The binder covers a stretch of β-strands on its target, a dihydroneopterin aldolase/epimerase domain-containing protein from Faecalibaculum. This surface offers backbone edges for hydrogen bonding, with valines, isoleucines and leucines set among acidic side chains.

Target sequence: MFTYLDFKLEKLEYELSEVHPYEEIVIGVTGYDYRRKNRLLSVGIQILLCGKHDKEVPMEFTSIFSLQDEGLIRDFEEDDIDAINSHIKRFMAVAFPYVREAVQTITSYTISEVKLPIIDCSRLDLDHDIVLERKSDS

Starting design, a 68-residue minibinder: PKRPFIYRVVLPDESWLFIVNAESEEEAFEKLLRLAKENGITEEEVRENARLVMPMPFLPMVLQDGLN

Modelled complex:
């Protein structure tokens, strides 16, 4: 058991004057930080909006959780990497609606509003490589 | 632990996005070269045109915990 406490925007580098149709959106976990004293876990999340002309818009968020389950706490206190990676998909599933809302709100001030899809974060594949080709329009 | 490394390779008539999972940037670049070669992109083209888009260092950039 854990409790979702907070959601923060950490970094946004966005030029609002550009008209920019986004062709790829990359979602990833950038890391985590566990504070043993108060049993708080911070999970870093990045959204990368990829558009034409090789422009990328990174958005970085932090989701904060209070850990209450003894097994879960033990995995983080002992730095059991395999167990922690197994938990990350679950934390992403809880945080993703807040990420989606934030991205939509931020981009709603532009002509390129982005509405992230509903995704099944349990299907995040941290182990497989992805290759995408984009032909140039002329 | 493995983490994603995101590379953009821009060529005259096309661009490529590679997301490779590796334990280090050195391993990631080696995987990039292999995947690019499988798709007809030479090592010279990769070295001249690839840029790393998004590896956040796994721990240092996320370790800001809001203790301000």
């Amino acid at each position: 058991m854990f409790t979702y406490l907070d959601f923060k925007l950490e970094k946004l580098e966005y030029e609002l004057s550009e008209v920019h149709p986004y062709e790829e959106i990359v979602i990833g976990v950038t890391g985590y930080d566990y504070r043993r004293k108060n049993r708080l876990l911070s999970v870093g999340i990045q959204i990368l909006l990829c558009g034409k002309h090789d422009k990328e818009v990174p958005m970085e968020f932090t989701s904060i959780f209070s850990l209450q389950d003894e097994g879960l706490i033990r995995d983080f206190e002992e730095d059991d990497i395999d167990a922690i990676n197994s938990h990350i998909k679950r934390f992403m599933a809880v945080a993703f609606p807040y990420v989606r809302e934030a991205v939509q709100t931020i981009t709603s001030y532009t002509i390129s509003e982005v509405k992230l899809p509903i995704i099944d974060c349990s299907r995040l594949d941290l182990d497989h490589d992805i290759v995408l080709e984009r032909k140039s329009d002329s | 632990p493995k983490r994603p490394f995101i590379y953009r390779v821009v060529l005259p008539d096309e661009s490529w996005l590679f997301i490779v999972n590796a334990e280090s940037e050195e391993e990631a670049f080696e995987k990039l070269l292999r995947l690019a070669k499988e798709n007809g992109i030479t090592e010279e083209e990769v070295r001249e045109n690839a840029r790393l888009v998004m590896p956040m260092p796994f721990l240092p950039m996320v370790l800001q915990d809001g203790l301000n």

Every structure and binding effect here is predicted; nothing has been measured.

At the start, the binder's second strand pairs with target residues I130 to R134, while binder R8, K31 and R51 form salt bridges with nearby acids. Each step mutates the template, the best design so far, and only a variant that beats the template replaces it.

Step 1 combines V10H, D13G and P57L, and predicted affinity falls. In the template, V10 rests against target D54, the backbone of D13 bonds to target S136, and P57 grazes target T30. The variant cannot be placed reliably on the target, so the cause stays open.

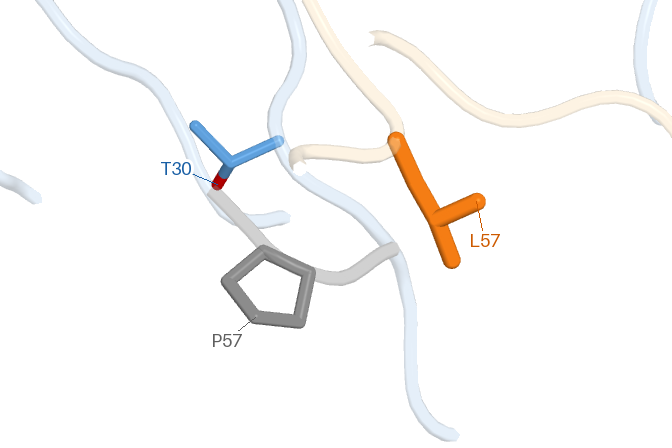
P57L near target T30, with the variant laid onto the template's pose, the old side chain gray, the new one orange and the target blue. Only one of the repeated predictions is pictured each time, with dashes for its possible hydrogen bonds; the discussion ignores those that don't recur across predictions.

With E14S and P60A in step 2, predicted affinity rises. Serine gives up a salt bridge to target K135, but also removes a negative charge beside target E133. P60 has no lasting contact, whereas alanine makes a backbone hydrogen bond with target L124, plausibly because it has the amide hydrogen and flexibility that proline lacks. Either mutation could be responsible, and both enter the template.

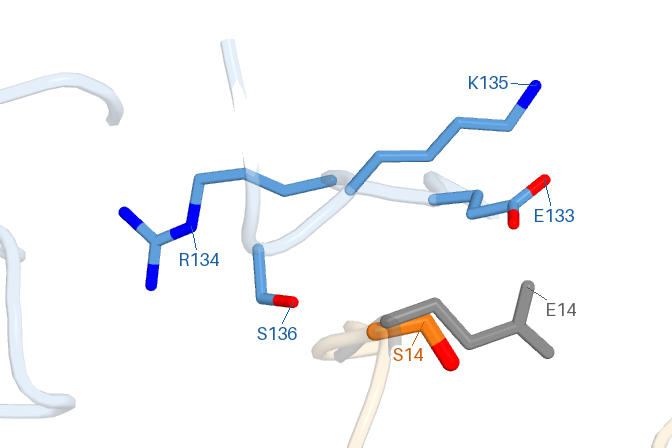
E14S beside target E133, R134, K135 and S136.

Step 3 brings D13N, M54W and L67A, and predicted affinity holds about level. Asparagine keeps the backbone pairing with target S136, and position 67 has no stable contact either way. Tryptophan only brushes target Q46, where methionine lies against V26, G28 and Q46, which hints that this packing is dispensable. The template stays.

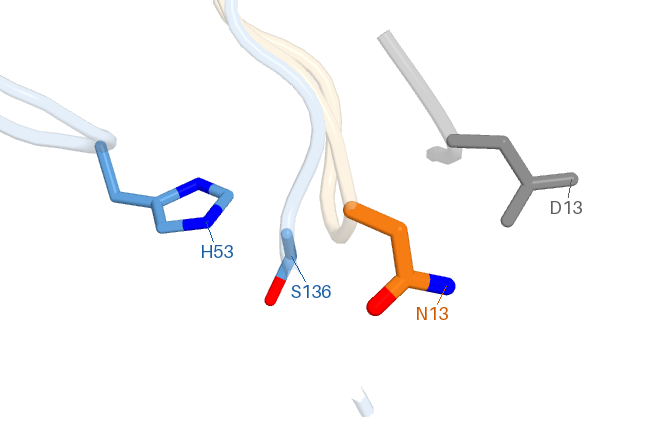
D13N with target H53 and S136.

Predicted affinity falls sharply in step 4, with S14T and L17P. S14 hardly meets the target, but L17 both hydrogen-bonds through its backbone and packs against target L132. No trustworthy pose emerges; a likely reason is that proline interrupts the strand pairing.

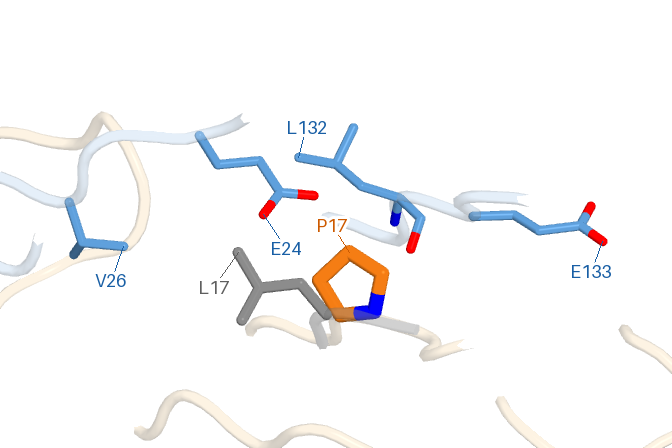
L17P, laid onto the template's pose, among target E24, V26, L132 and E133.

Step 5 pairs L17E with K31S, and predicted affinity falls steeply, leaving no clear binding mode. Glutamate would put a charge against target L132, while serine cannot keep the salt bridge from K31 to target D129. Both replacements of L17 fit a need for a hydrophobic strand residue, though neither is tested alone.

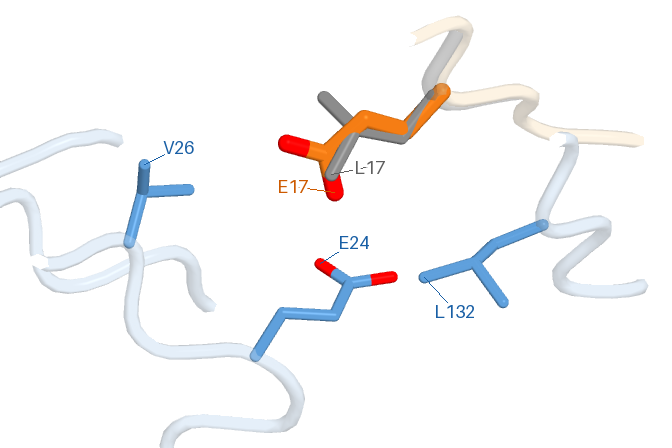
L17E, laid onto the template's pose, near target E24, V26 and L132.

D13Q, M61E and L63E make up step 6, which brings a large fall in predicted affinity. M61 and L63, on the binder's fourth strand, pair with the backbone of target I27 and I25 and cover a greasy patch including target P117 and I119. The variant's placement is uncertain, but burying glutamates there would probably be costly.

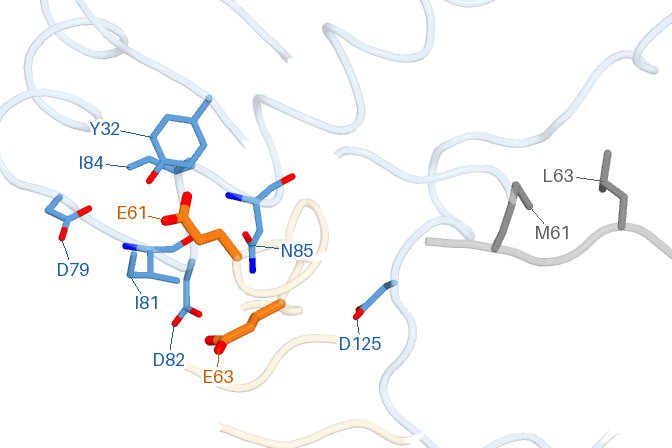
M61E and L63E, laid onto the template's pose, with target residues including Y32, I81, I84 and N85.

In step 7, W16N, V20K and L67Y send predicted affinity far down, and the complex is too uncertain to read. W16 lies across target V131 and E133, whereas V20 only skims target D129 and L67 has no regular partner. Losing the broad tryptophan ring may matter, or lysine may disturb the binder's own fold.

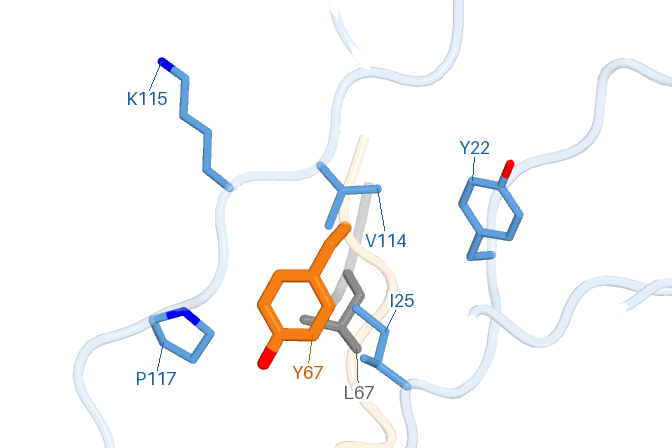
L67Y with target Y22, I25, V114, K115 and P117.

Step 8 tries F18W, F58L and A60S, and predicted affinity falls heavily. All three sites touch the target in the template: F18 meets its V131, F58 nestles among its Y32, I84, N85 and I88, and A60 bonds to its L124. Resizing the aromatic residues may spoil the fit, but there is no dependable pose to confirm it.

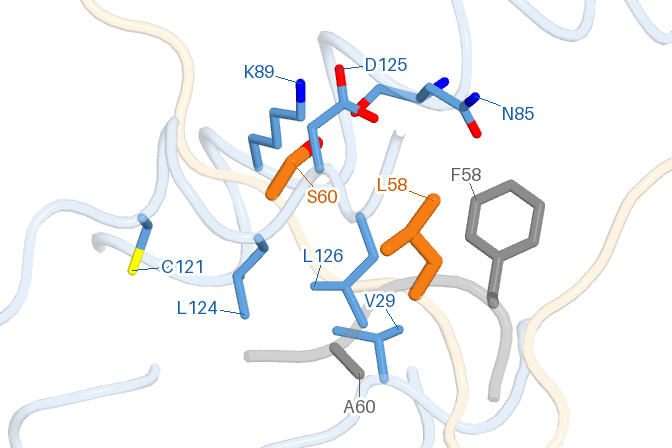
F58L and A60S, laid onto the template's pose, with target residues including V29, N85, K89 and L124.

After S15Y, V20K and A60K in step 9, predicted affinity again falls a long way. The small S15 hydrogen-bonds to target D54 and pairs with target R134, so tyrosine might crowd that spot. With no credible model of the complex, the lysines remain equally suspect.

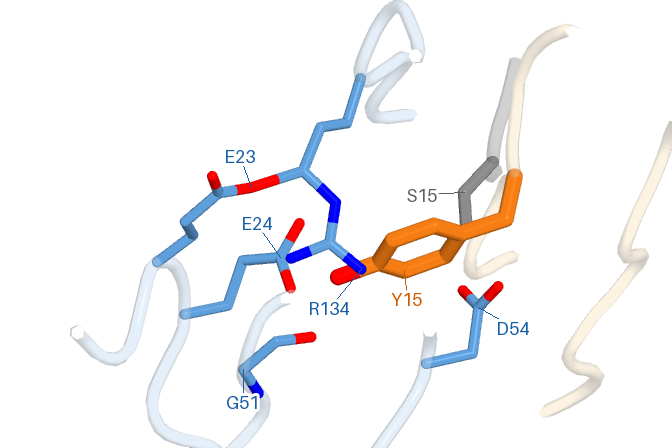
S15Y, laid onto the template's pose, near target E23, E24, G51, D54 and R134.

Step 10 introduces F18Y and M56A, and predicted affinity falls sharply. Tyrosine adds a hydroxyl to a ring resting on target V131, and alanine shortens a loop residue that only grazes target T30. These modest contacts do not explain so large a loss, and the variant finds no convincing pose.

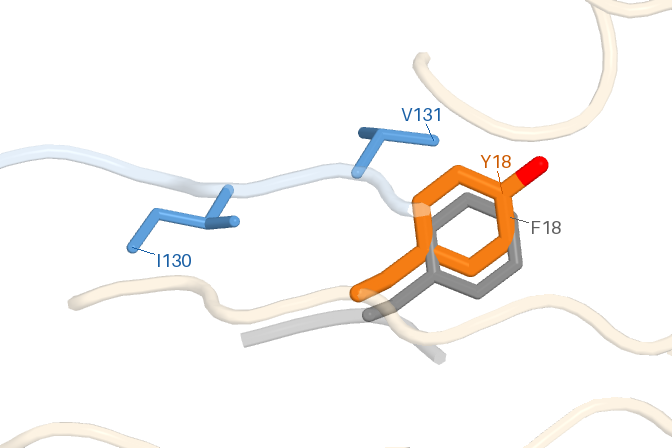
F18Y, laid onto the template's pose, beside target I130 and V131.

Predicted affinity falls with M54K and F58N in step 11. Both put polar groups in place of hydrophobic ones, M54 facing target V26 and G28, and F58 facing target Y32, I84 and I88. Lost packing is a reasonable guess, although the new arrangement is unresolved.

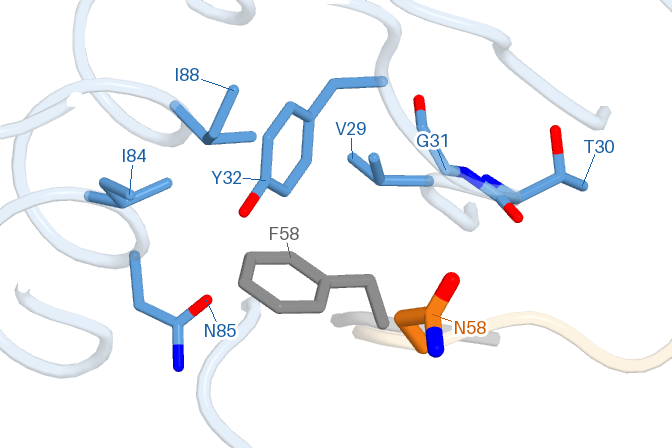
F58N with target residues including V29, Y32, I84 and I88.

Step 12 changes three neighbours, P55V, M56Y and P57I, and predicted affinity rises sharply. The old residues touch the target lightly at most. Now Y56 spreads over target V26 to T30 and Q46, adding hydrogen bonds, while I57 pairs with the backbone of target V29 and packs along to Y32. V55 makes little contact, and binder F58 trades target Y32 for K89 and M92. Removing the prolines probably lets this segment lie closer along the target's strand, though the credit cannot be divided. All three join the template.

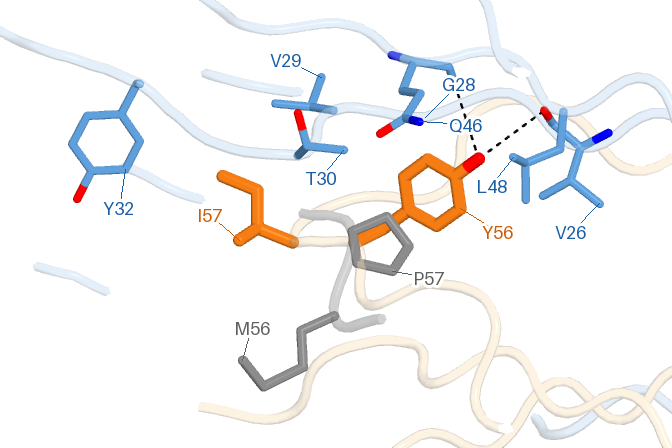
M56Y and P57I, with the old binder laid onto the new pose, near target residues including V26, V29, Y32 and Q46.

Step 13 restores two starting residues through S14E and Y56M, and predicted affinity falls steeply. The binder shifts, and methionine touches target I27 and L124, without the tyrosine's hydrogen bonds or broad coverage. E14 leans on target K135. This suggests that Y56 matters, although the returning negative charge may contribute.

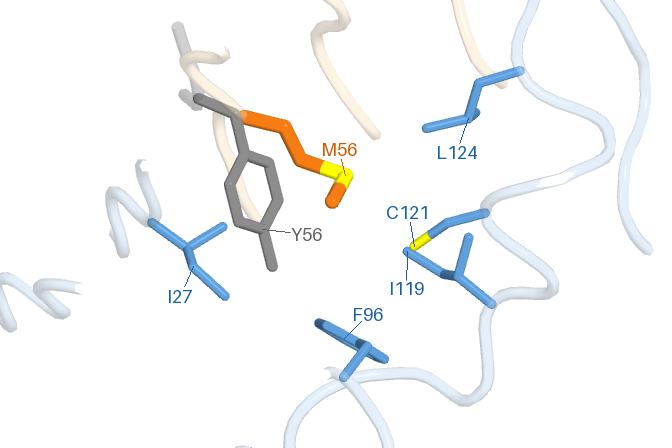
Y56M, with the old binder laid onto the new pose, near target I27, F96, I119, C121 and L124.

L11A and L35F, in step 14, produce a large fall in predicted affinity. Position 11 stays clear of the target, and F35 meets target D129 and V131 just as leucine does. Some packing disappears elsewhere, including binder V10 against target D54, but the contacts explain little. The binder's own core may be disturbed.

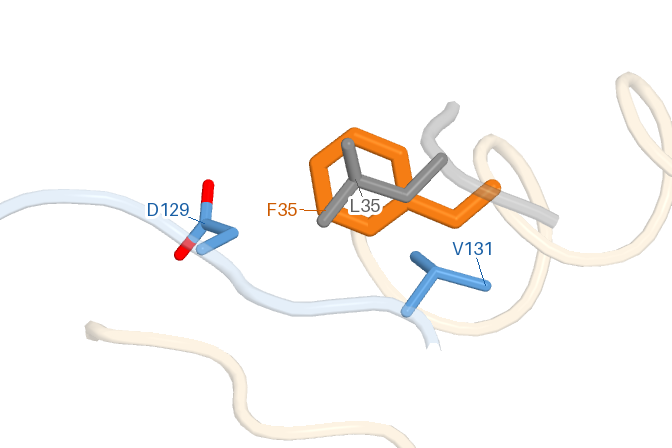
L35F against target D129 and V131.

In step 15, with S15G, V20I and R51N, predicted affinity falls far below the template's. Glycine keeps the backbone pairing with target R134 but loses the hydrogen bond to target D54, and asparagine loses the salt bridge to target E56. Position 20 remains marginal. The missing polar contacts are a plausible cause, perhaps along with a floppier strand.

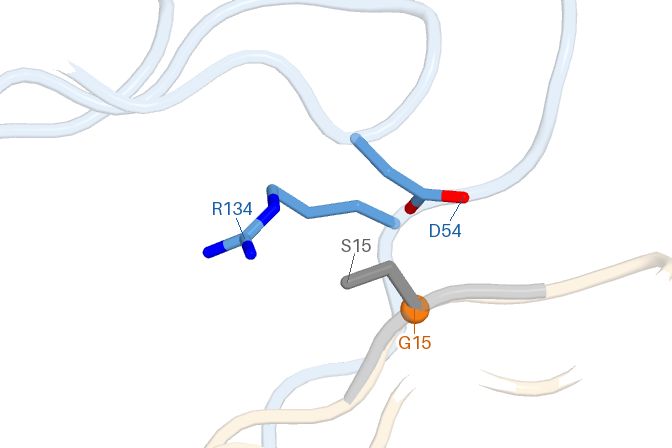
S15G, with the old binder laid onto the new pose, beside target D54 and R134.

Step 16 makes M54Q, M61F and L63F, and predicted affinity rises. Glutamine gives up packing against target L48 and gains a hydrogen bond to target Q46. Both phenylalanines preserve the backbone pairing: F61 covers target I27, L116, P117 and I119, while position 63 moves from target P117 to I25. Set beside the glutamates of step 6, this suggests that the patch suits large hydrophobic groups. All three mutations are kept.

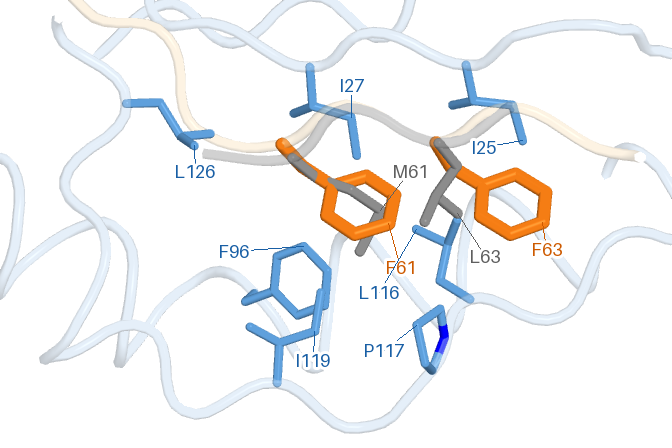
M61F and L63F among target residues including I25, I27, L116, P117 and I119.

With R51I, Y56R and D65S in step 17, predicted affinity falls heavily, and no reliable pose remains. Isoleucine cannot keep the salt bridge to target E56, and arginine puts a charge where tyrosine covers a largely nonpolar strand. D65 pairs with target E23 through its backbone, which serine could also do, so the other two seem likelier causes.

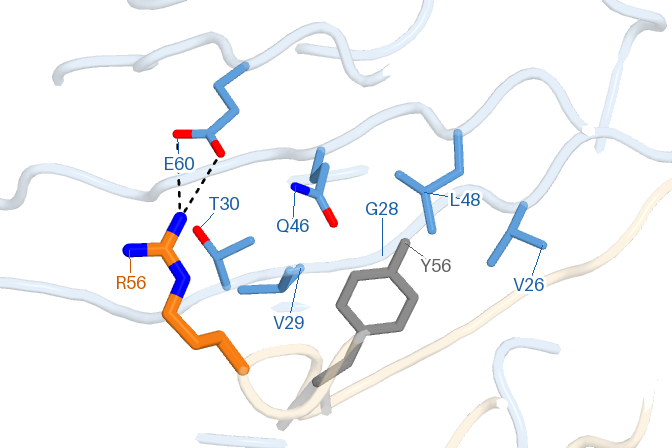
Y56R with target residues including V26, G28, T30, Q46 and E60.

The best design is the one from step 16, with predicted affinity far above that of the start. It carries E14S, M54Q, P55V, M56Y, P57I, P60A, M61F and L63F.

Final sequence: PKRPFIYRVVLPDSSWLFIVNAESEEEAFEKLLRLAKENGITEEEVRENARLVQVYIFLAFVFQDGLN

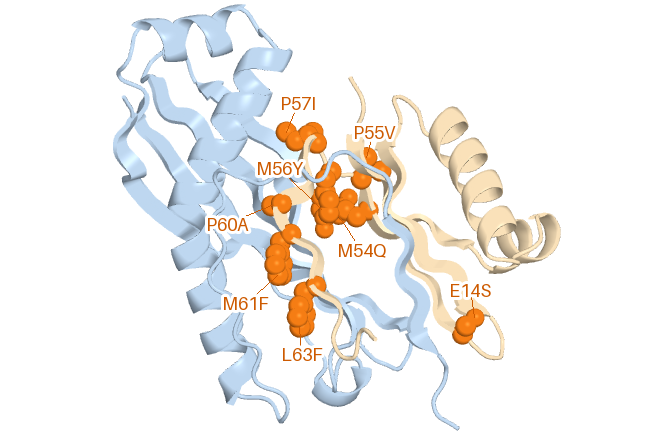
The final complex, with the target pale blue, the binder pale orange and side chains that differ from the start as orange spheres.

The predictions favor a binder that pairs with two target strands, its second strand running along target I130 to R134 and its fourth along target I25 to V29. On the binder's second strand, they favor a small hydrogen-bonding residue at 15 and hydrophobic W16, L17 and F18, with L35 alongside. Around the fourth, they favor tyrosine at 56, isoleucine at 57, alanine at 60 and large hydrophobic residues at 58, 61 and 63. Position 54 can be glutamine, and binder R8, K31 and R51 supply positive partners for target E24, D129 and E56.

Most of these preferences are inferred from grouped mutations. With that caution, the predictions argue against prolines in the pairing strands, charges on the hydrophobic patches, shrinking the interface aromatics, and removing the side chains that reach target D54, E56 and D129.